A histidine on a strand of the ComGF family competence protein from Bacillus lay among the residues covered by a nanobody, offering both a flat ring to lean on and nitrogens for hydrogen bonding. Around it were small nonpolar side chains and several charged ones. Every structure and binding effect described here was predicted by computer, and none was measured.

The target sequence was: MVYMFIAGTAVSMFHLFLSPAVNEDDIRPEEWTITAEQMLKECKEAEDIKVKNNGRVLELKNSLGDAVRYEPYRTLIRKRVNSKGHMPMLQHVKRVKFRLEDHHVIFDVIGLNGKKYRAAFPIYHSG

The starting nanobody was: EVQLVESGGGVVQPGGSLRLSCVASRILDSTMVIAWYRQTPGNQRDWLATISGFGSTAYADSVKGRFTVSRDNAKNTVYLQMNSLRPEDTALYYCRDVFDGYWGQGTLVTVSS

Backbone model:
Amino acid sequence: MVYMFIAGTAVSMFHLFLSPAVNEDDIRPEEWTITAEQMLKECKEAEDIKVKNNGRVLELKNSLGDAVRYEPYRTLIRKRVNSKGHMPMLQHVKRVKFRLEDHHVIFDVIGLNGKKYRAAFPIYHSG
Amino acid sequence: EVQLVESGGGVVQPGGSLRLSCVASRILDSTMVIAWYRQTPGNQRDWLATISGFGSTAYADSVKGRFTVSRDNAKNTVYLQMNSLRPEDTALYYCRDVFDGYWGQGTLVTVSS
């Protein structure tokens, strides 16, 4: 390699082909986005929000009165409604942490590959 | 840890518009979530709007439809576009990284009736 970036187009395309970006242990970006946007919508609409199990569980009451729970299960984050069901939301998760901070729920995830992901969801309930 | 500096405050007439800027001390990337707040004397800070690292936005009911938050990662800047301003929008405006929790000095917006 003559220069890492002097032949931008050619080197960048070659680098993309050789990139290990596709990894079975990676959290898929589209799954992260969908999960975060779903949680954002539900946190905004929630009547009540609680963080349980030392930050591992997010529980909320939606506008229909349902208890919605986001929790770790094996290497997944799953959603359950009224203590029923198994809706996998995010795969390849090593660790999850929720916390309430000011006007937001903070959502931290470490993937199986060690990559860190963070999101914050505004809420009307101040902590 | 990131430092954020607010600017763009000033005096405007009711019905007017103003754009606030929030300049970050490091490159804005997908891990940073920026929120806008305002405070009037004697009151707690009120949350107004949040923009995620993915560009998703959320707004308090009091400003929905009038305020728009946006980000320009090339300039390390988040903007708050404020339209249809009312005298009750008079306040000190703050931006913050929701993960770090630090408050800047704010920028003053005055909407004179």

That histidine, target H104, met binder T50 in CDR2 and V98 in CDR3. Other binder residues reached the target strand carrying R118 to P122, the loop residues D102, H103 and Y124, and K44 on a helix. Each design below made a single change to the parent, meaning the best design up to that point.

The first design carried F99->W in CDR3, where the phenylalanine rested against target I106, R118, A119 and A120. The change was computed to be highly unfavorable and was dropped. No reliable binding arrangement emerged. Tryptophan preserves aromatic character but adds a second ring, which may have been more than this patch could accommodate.

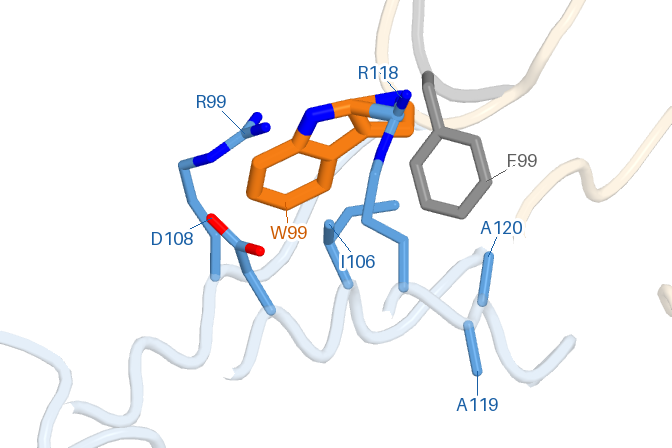
F99->W is shown near target I106, R118, A119 and A120, with the old side chain gray, the new one orange and target residues blue. Here and below, any dashes link polar atoms that lie close in one sampled model; the description keeps to bonds found in a majority of the models.

In CDR2, T50->I replaced a threonine that formed a hydrogen bond with target H104. This design was expected to be a weaker binder, so T50 stayed. Its placement on the target was uncertain, but isoleucine has no hydroxyl, and losing that hydrogen bond was a plausible cost.

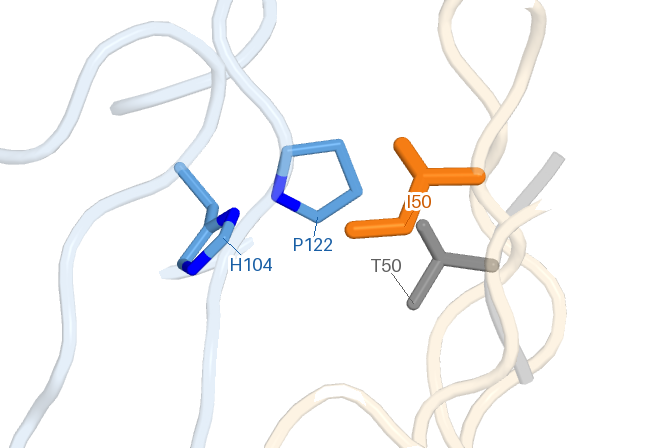
T50->I is shown with target H104 and P122.

V98->A shortened the CDR3 valine that lay against target H104 and A120. The modelled interface deteriorated sharply, and the parent was retained. The complex could not be modelled with confidence. Alanine's lone methyl group probably left empty some of the space that valine had filled.

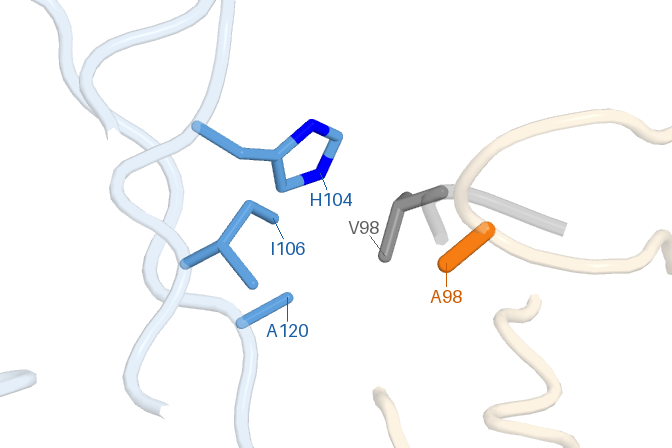
V98->A appears beside target H104, I106 and A120.

F54->L altered a CDR2 phenylalanine that only grazed target W32 and T33. Predicted binding was about the same, and the change was not kept. Leucine found no lasting partner. Elsewhere, binder Y37 gained a hydrogen bond to the backbone of target D102, and binder R96 a salt bridge to target E101, a reminder that added contacts need not improve a design.

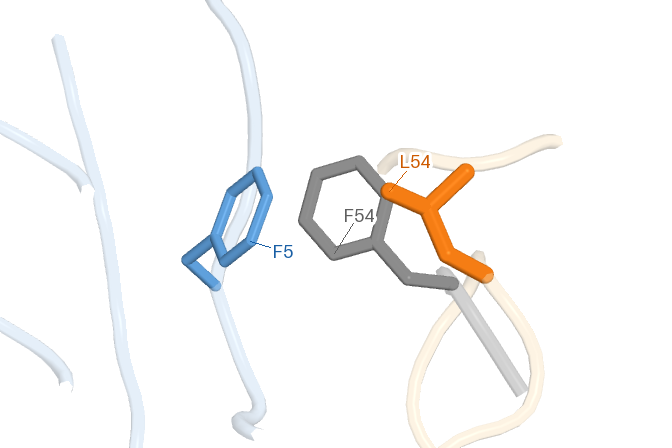
F54->L is shown near target F5, with the old binder laid onto the new pose.

F99->D put an acid in place of the CDR3 ring that covered target I106 and R118 through A120. It was predicted to weaken binding greatly and was discarded. No dependable pose was found. Although aspartate might in principle pair with target R118, placing a charge over the nonpolar part of the patch likely cost more than any such attraction returned.

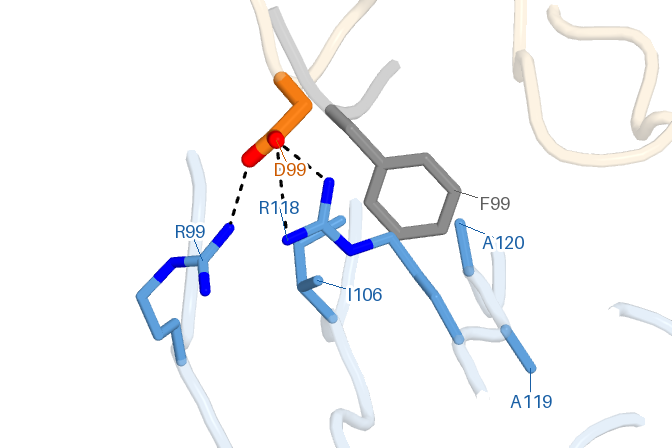
F99->D is drawn with target R99, I106, R118, A119 and A120.

In CDR1, T31->Y enlarged a residue that had no consistent contact with the target. The change was computed to be roughly neutral, leaving the parent in place. Tyrosine brushed target K116, Y117 and R118, apparently too lightly to bury much surface.

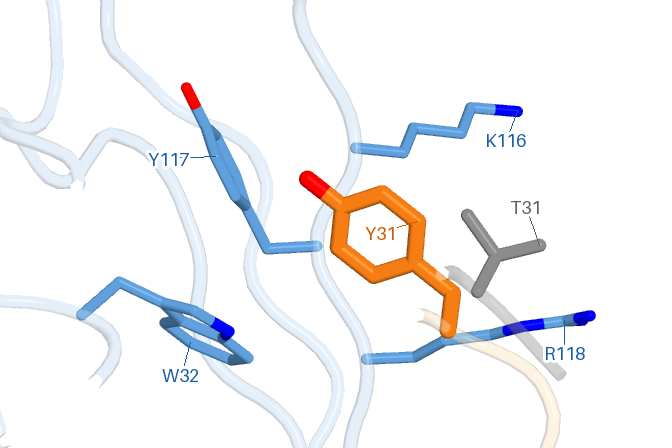
T31->Y appears with target W32, K116, Y117 and R118.

S56->G removed the side chain of a CDR2 serine that had no stable hold on the target. The modelled interface neither improved nor deteriorated appreciably, and serine remained. Glycine was likewise unengaged. The hydrogen bond from binder Y37 to the backbone of target D102 appeared again, without evident benefit.

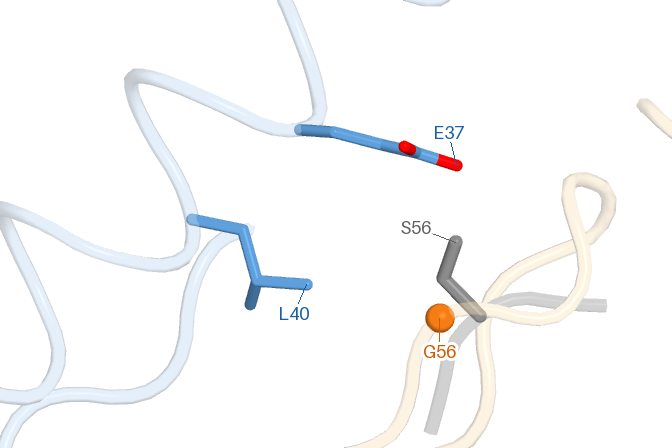
S56->G is shown near target E37 and L40.

T50->V exchanged the CDR2 hydroxyl that bonded to target H104 for a methyl group. The design was expected to be a much weaker binder and was set aside. It had no trustworthy pose. Because valine and threonine are nearly the same shape, the result pointed to the hydroxyl as the useful feature. The contacts did not explain why valine fared worse than the larger isoleucine.

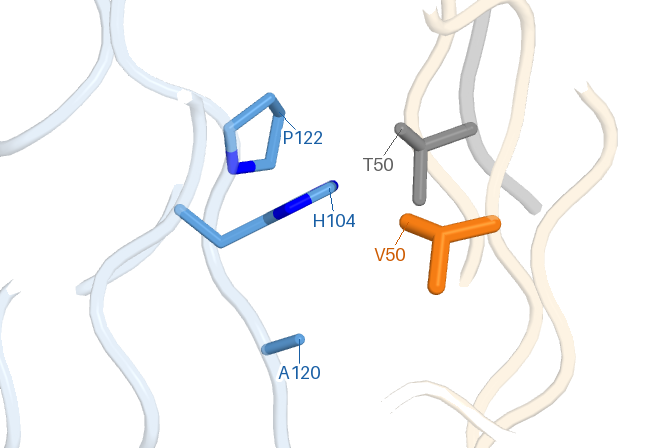
T50->V is drawn beside target H104, A120 and P122.

R96->K swapped one positive residue for another in CDR3, where arginine formed a salt bridge with target D102. Predicted binding hardly moved, and arginine was kept. Lysine made no persistent target contact, which suggested that the bridge contributed little, as is common when water competes for both charges.

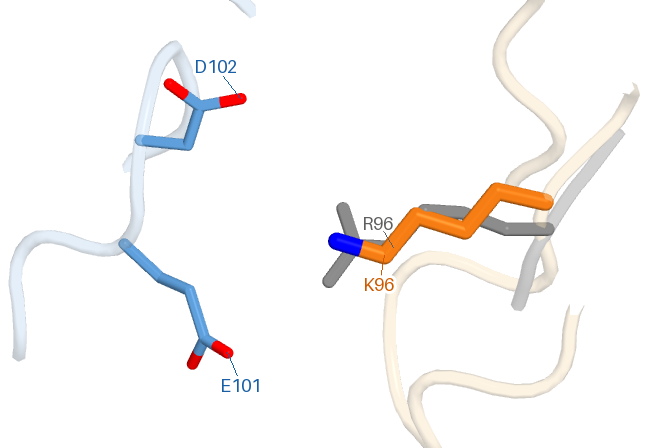
R96->K is shown with target E101 and D102.

V33->M lengthened the CDR1 side chain that sat against target A120. The change was computed to be strongly unfavorable and went no further. The binder could not be placed reliably. A compact valine facing an alanine implies a close approach, so methionine may have lacked room.

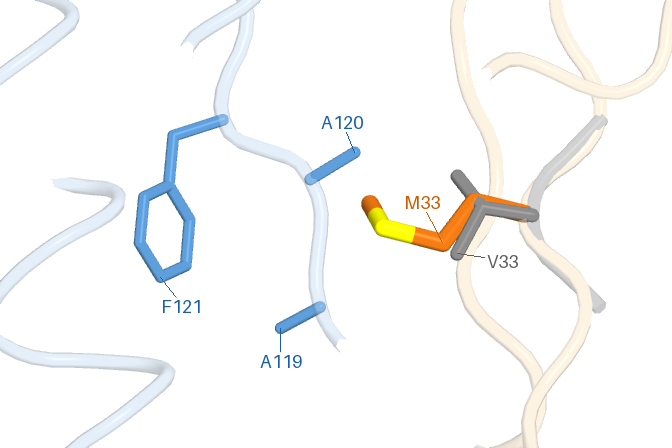
V33->M appears near target A119, A120 and F121, with the variant laid onto the parent's pose.

Y59->V replaced a CDR2 tyrosine with no regular partner on the target. The modelled interface improved, and this design became the parent. V59 formed a hydrogen bond through its backbone to target Y124. Since a valine side chain cannot make such a bond, its effect was probably indirect: a smaller residue that favors extended backbones may have settled this segment against the target loop.

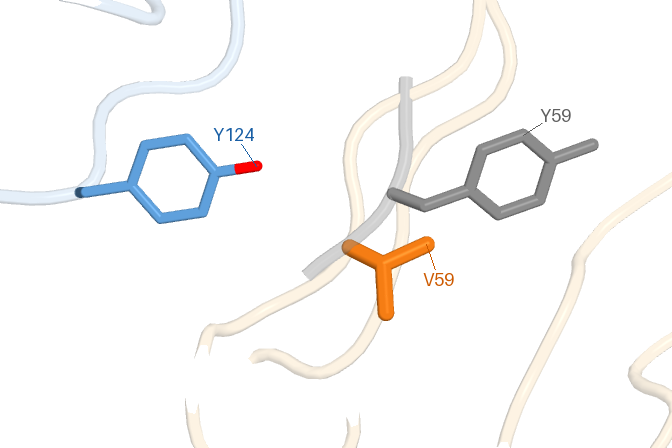
Y59->V is shown beside target Y124.

On the parent carrying V59, V98->I added a carbon to the CDR3 residue touching target H104 and A120. The design was expected to bind about equally well and was not adopted. Isoleucine stayed against H104 but no longer met A120. Like valine, it branches at the beta carbon, next to the backbone, which may have preserved the fit.

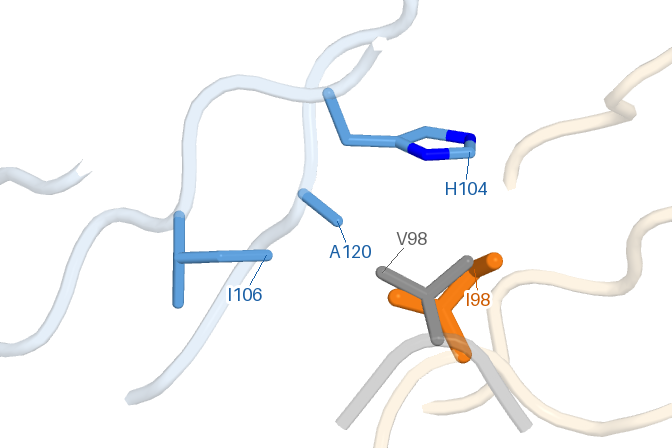
V98->I is drawn with target H104, I106 and A120.

V98->L placed leucine at the same site, where valine contacted target H104 and A120. This was predicted to weaken binding severely, so valine remained. No convincing complex was obtained. Leucine matches isoleucine in size but branches one carbon farther out, suggesting that shape mattered here beyond hydrophobicity.

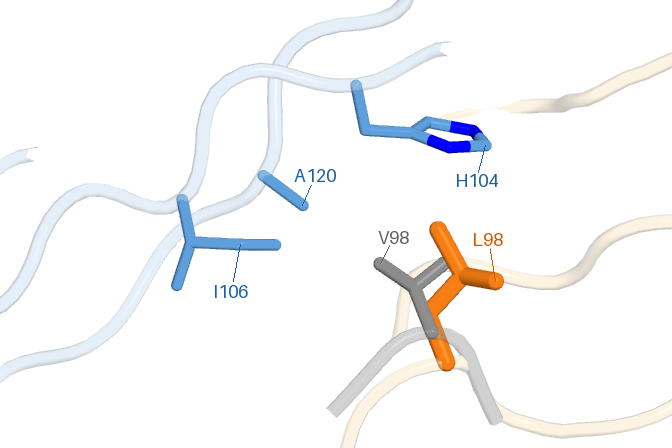
V98->L appears alongside target H104, I106 and A120.

F99->L substituted an aliphatic side chain for the CDR3 ring lying on target I106, R118, A119 and A120. The change was computed to be highly favorable and joined V59 in the parent. Leucine kept all those contacts and added a backbone hydrogen bond to R118, while binder Y37 lost its packing against target D102 and binder R96 its salt bridge to that residue. A less bulky hydrophobic group probably let the backbone approach the target strand while still covering the patch.

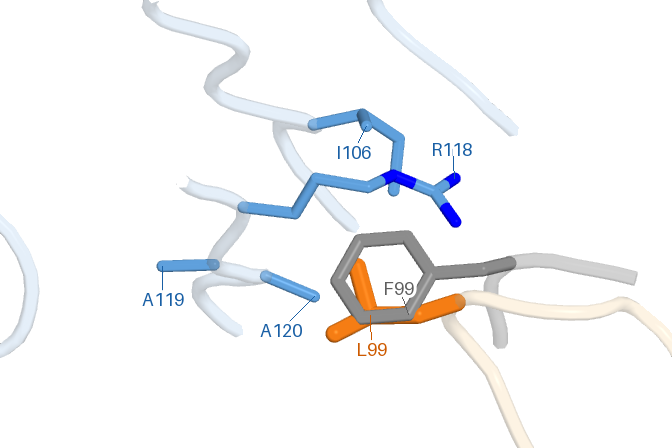
F99->L is shown with target I106, R118, A119 and A120.

S52->V changed a CDR2 serine that made only glancing contact with L40 on the target helix. It was predicted to strengthen binding and was carried forward with V59 and L99. Valine nestled against L40, while binder S56 left that leucine and formed a hydrogen bond with target K44. The likely benefit was better matching, with a nonpolar group facing the leucine and a polar one facing the lysine.

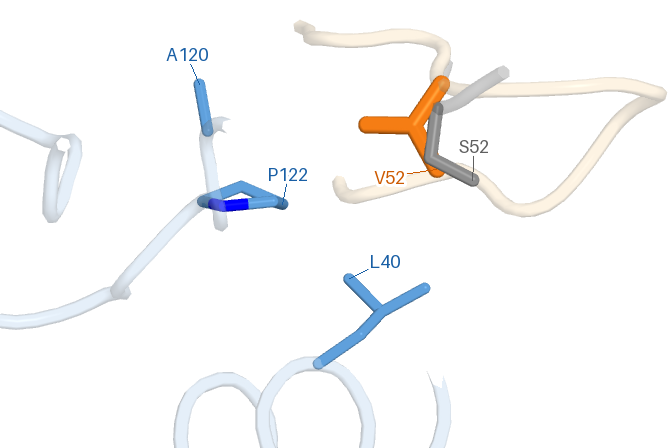
V52, from the change S52->V, is drawn near target L40, A120 and P122.

T50->Q introduced a longer polar side chain in CDR2, where the parent's threonine bonded to target H104 and fitted against both H104 and P122. The modelled interface deteriorated markedly, and threonine was retained. The new pose was too uncertain to interpret. Glutamine can form hydrogen bonds, so together with the valine and isoleucine results, this suggested a need for a polar group held close to the backbone.

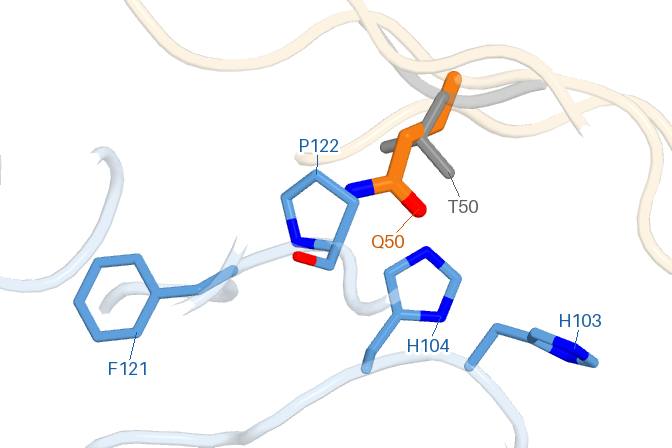
T50->Q is shown with target H103, H104, F121 and P122, with the variant laid onto the parent's pose.

L99->N put an amide of similar size in place of the CDR3 leucine, which covered target I106 and R118 through A120 and bonded to R118 through its backbone. The design was expected to be a far weaker binder and was rejected. Asparagine kept the bond and the contact with R118 but lost I106, A119 and A120. The backbone bond therefore seemed insufficient without nonpolar coverage.

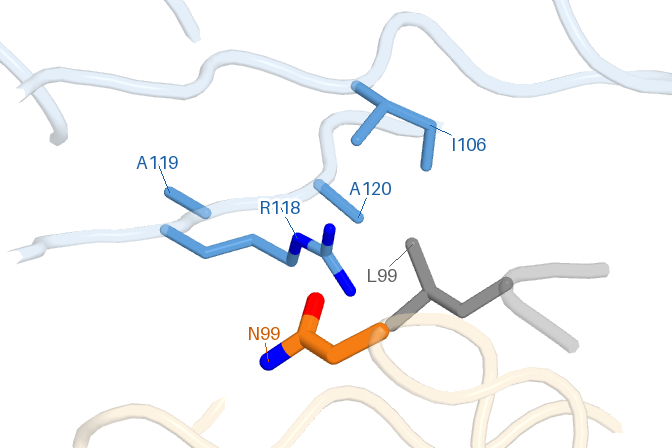
L99->N appears beside target I106, R118, A119 and A120.

V98->H replaced the CDR3 valine, which in this parent leaned on target H104. The change was computed to be very unfavorable, and the parent stood. Histidine both touched H104 and formed a hydrogen bond with it. Binder Y37 shifted its hydrogen bond to the backbone of target D102, and binder R96 regained its bridge to D102, but binder D100 lost its salt bridge to target R118. The larger, polar ring may have displaced CDR3 from the fit that beta-branched residues allowed.

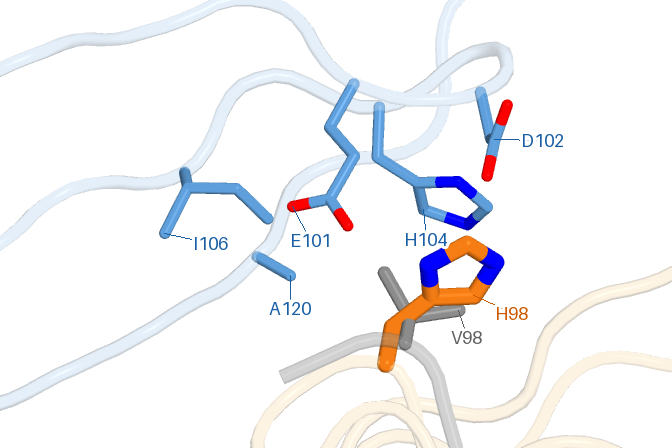
V98->H is drawn with target E101, D102, H104, I106 and A120.

The best design overall combined Y59->V, F99->L and S52->V. Its interface was modelled with confidence, and it was expected to be a much stronger binder than the starting nanobody.

Its sequence was: EVQLVESGGGVVQPGGSLRLSCVASRILDSTMVIAWYRQTPGNQRDWLATIVGFGSTAVADSVKGRFTVSRDNAKNTVYLQMNSLRPEDTALYYCRDVLDGYWGQGTLVTVSS

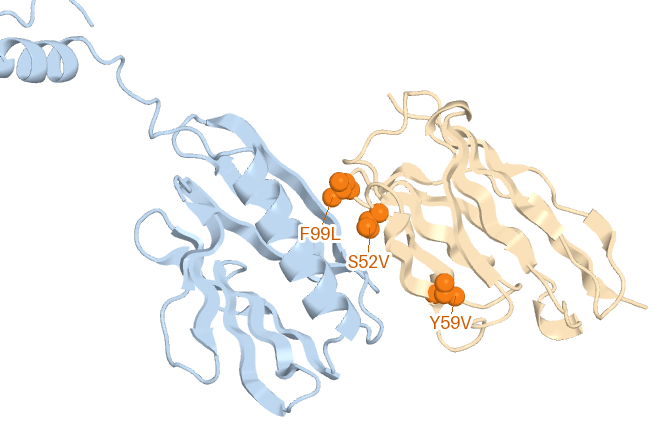
The whole final complex is shown with the target pale blue, the binder pale orange and the changed side chains V52, V59 and L99 as orange spheres.

Taken together, the predictions favored compact side chains fitted closely to the target strands. Binder position 99 did best with leucine, covering target I106, A119 and A120 while its backbone bonded to R118. Phenylalanine served less well, and tryptophan, aspartate and asparagine were strongly disfavored. Around target H104, the models preferred threonine's short hydroxyl at binder position 50 and a beta-branched valine or isoleucine at 98. Opposite target A120, valine suited position 33 far better than methionine.

In CDR2, the predictions also favored valine at 52 against target L40, and valine at 59 with its backbone bonded to target Y124. The changes tried at binder positions 31, 54, 56 and 96 made little computed difference, and extra polar contacts around target D102 brought no evident reward. The things to avoid, on these predictions, were added bulk at 33 or 99, a polar side chain at 99, loss of beta branching at 98, and removal of the hydroxyl at 50.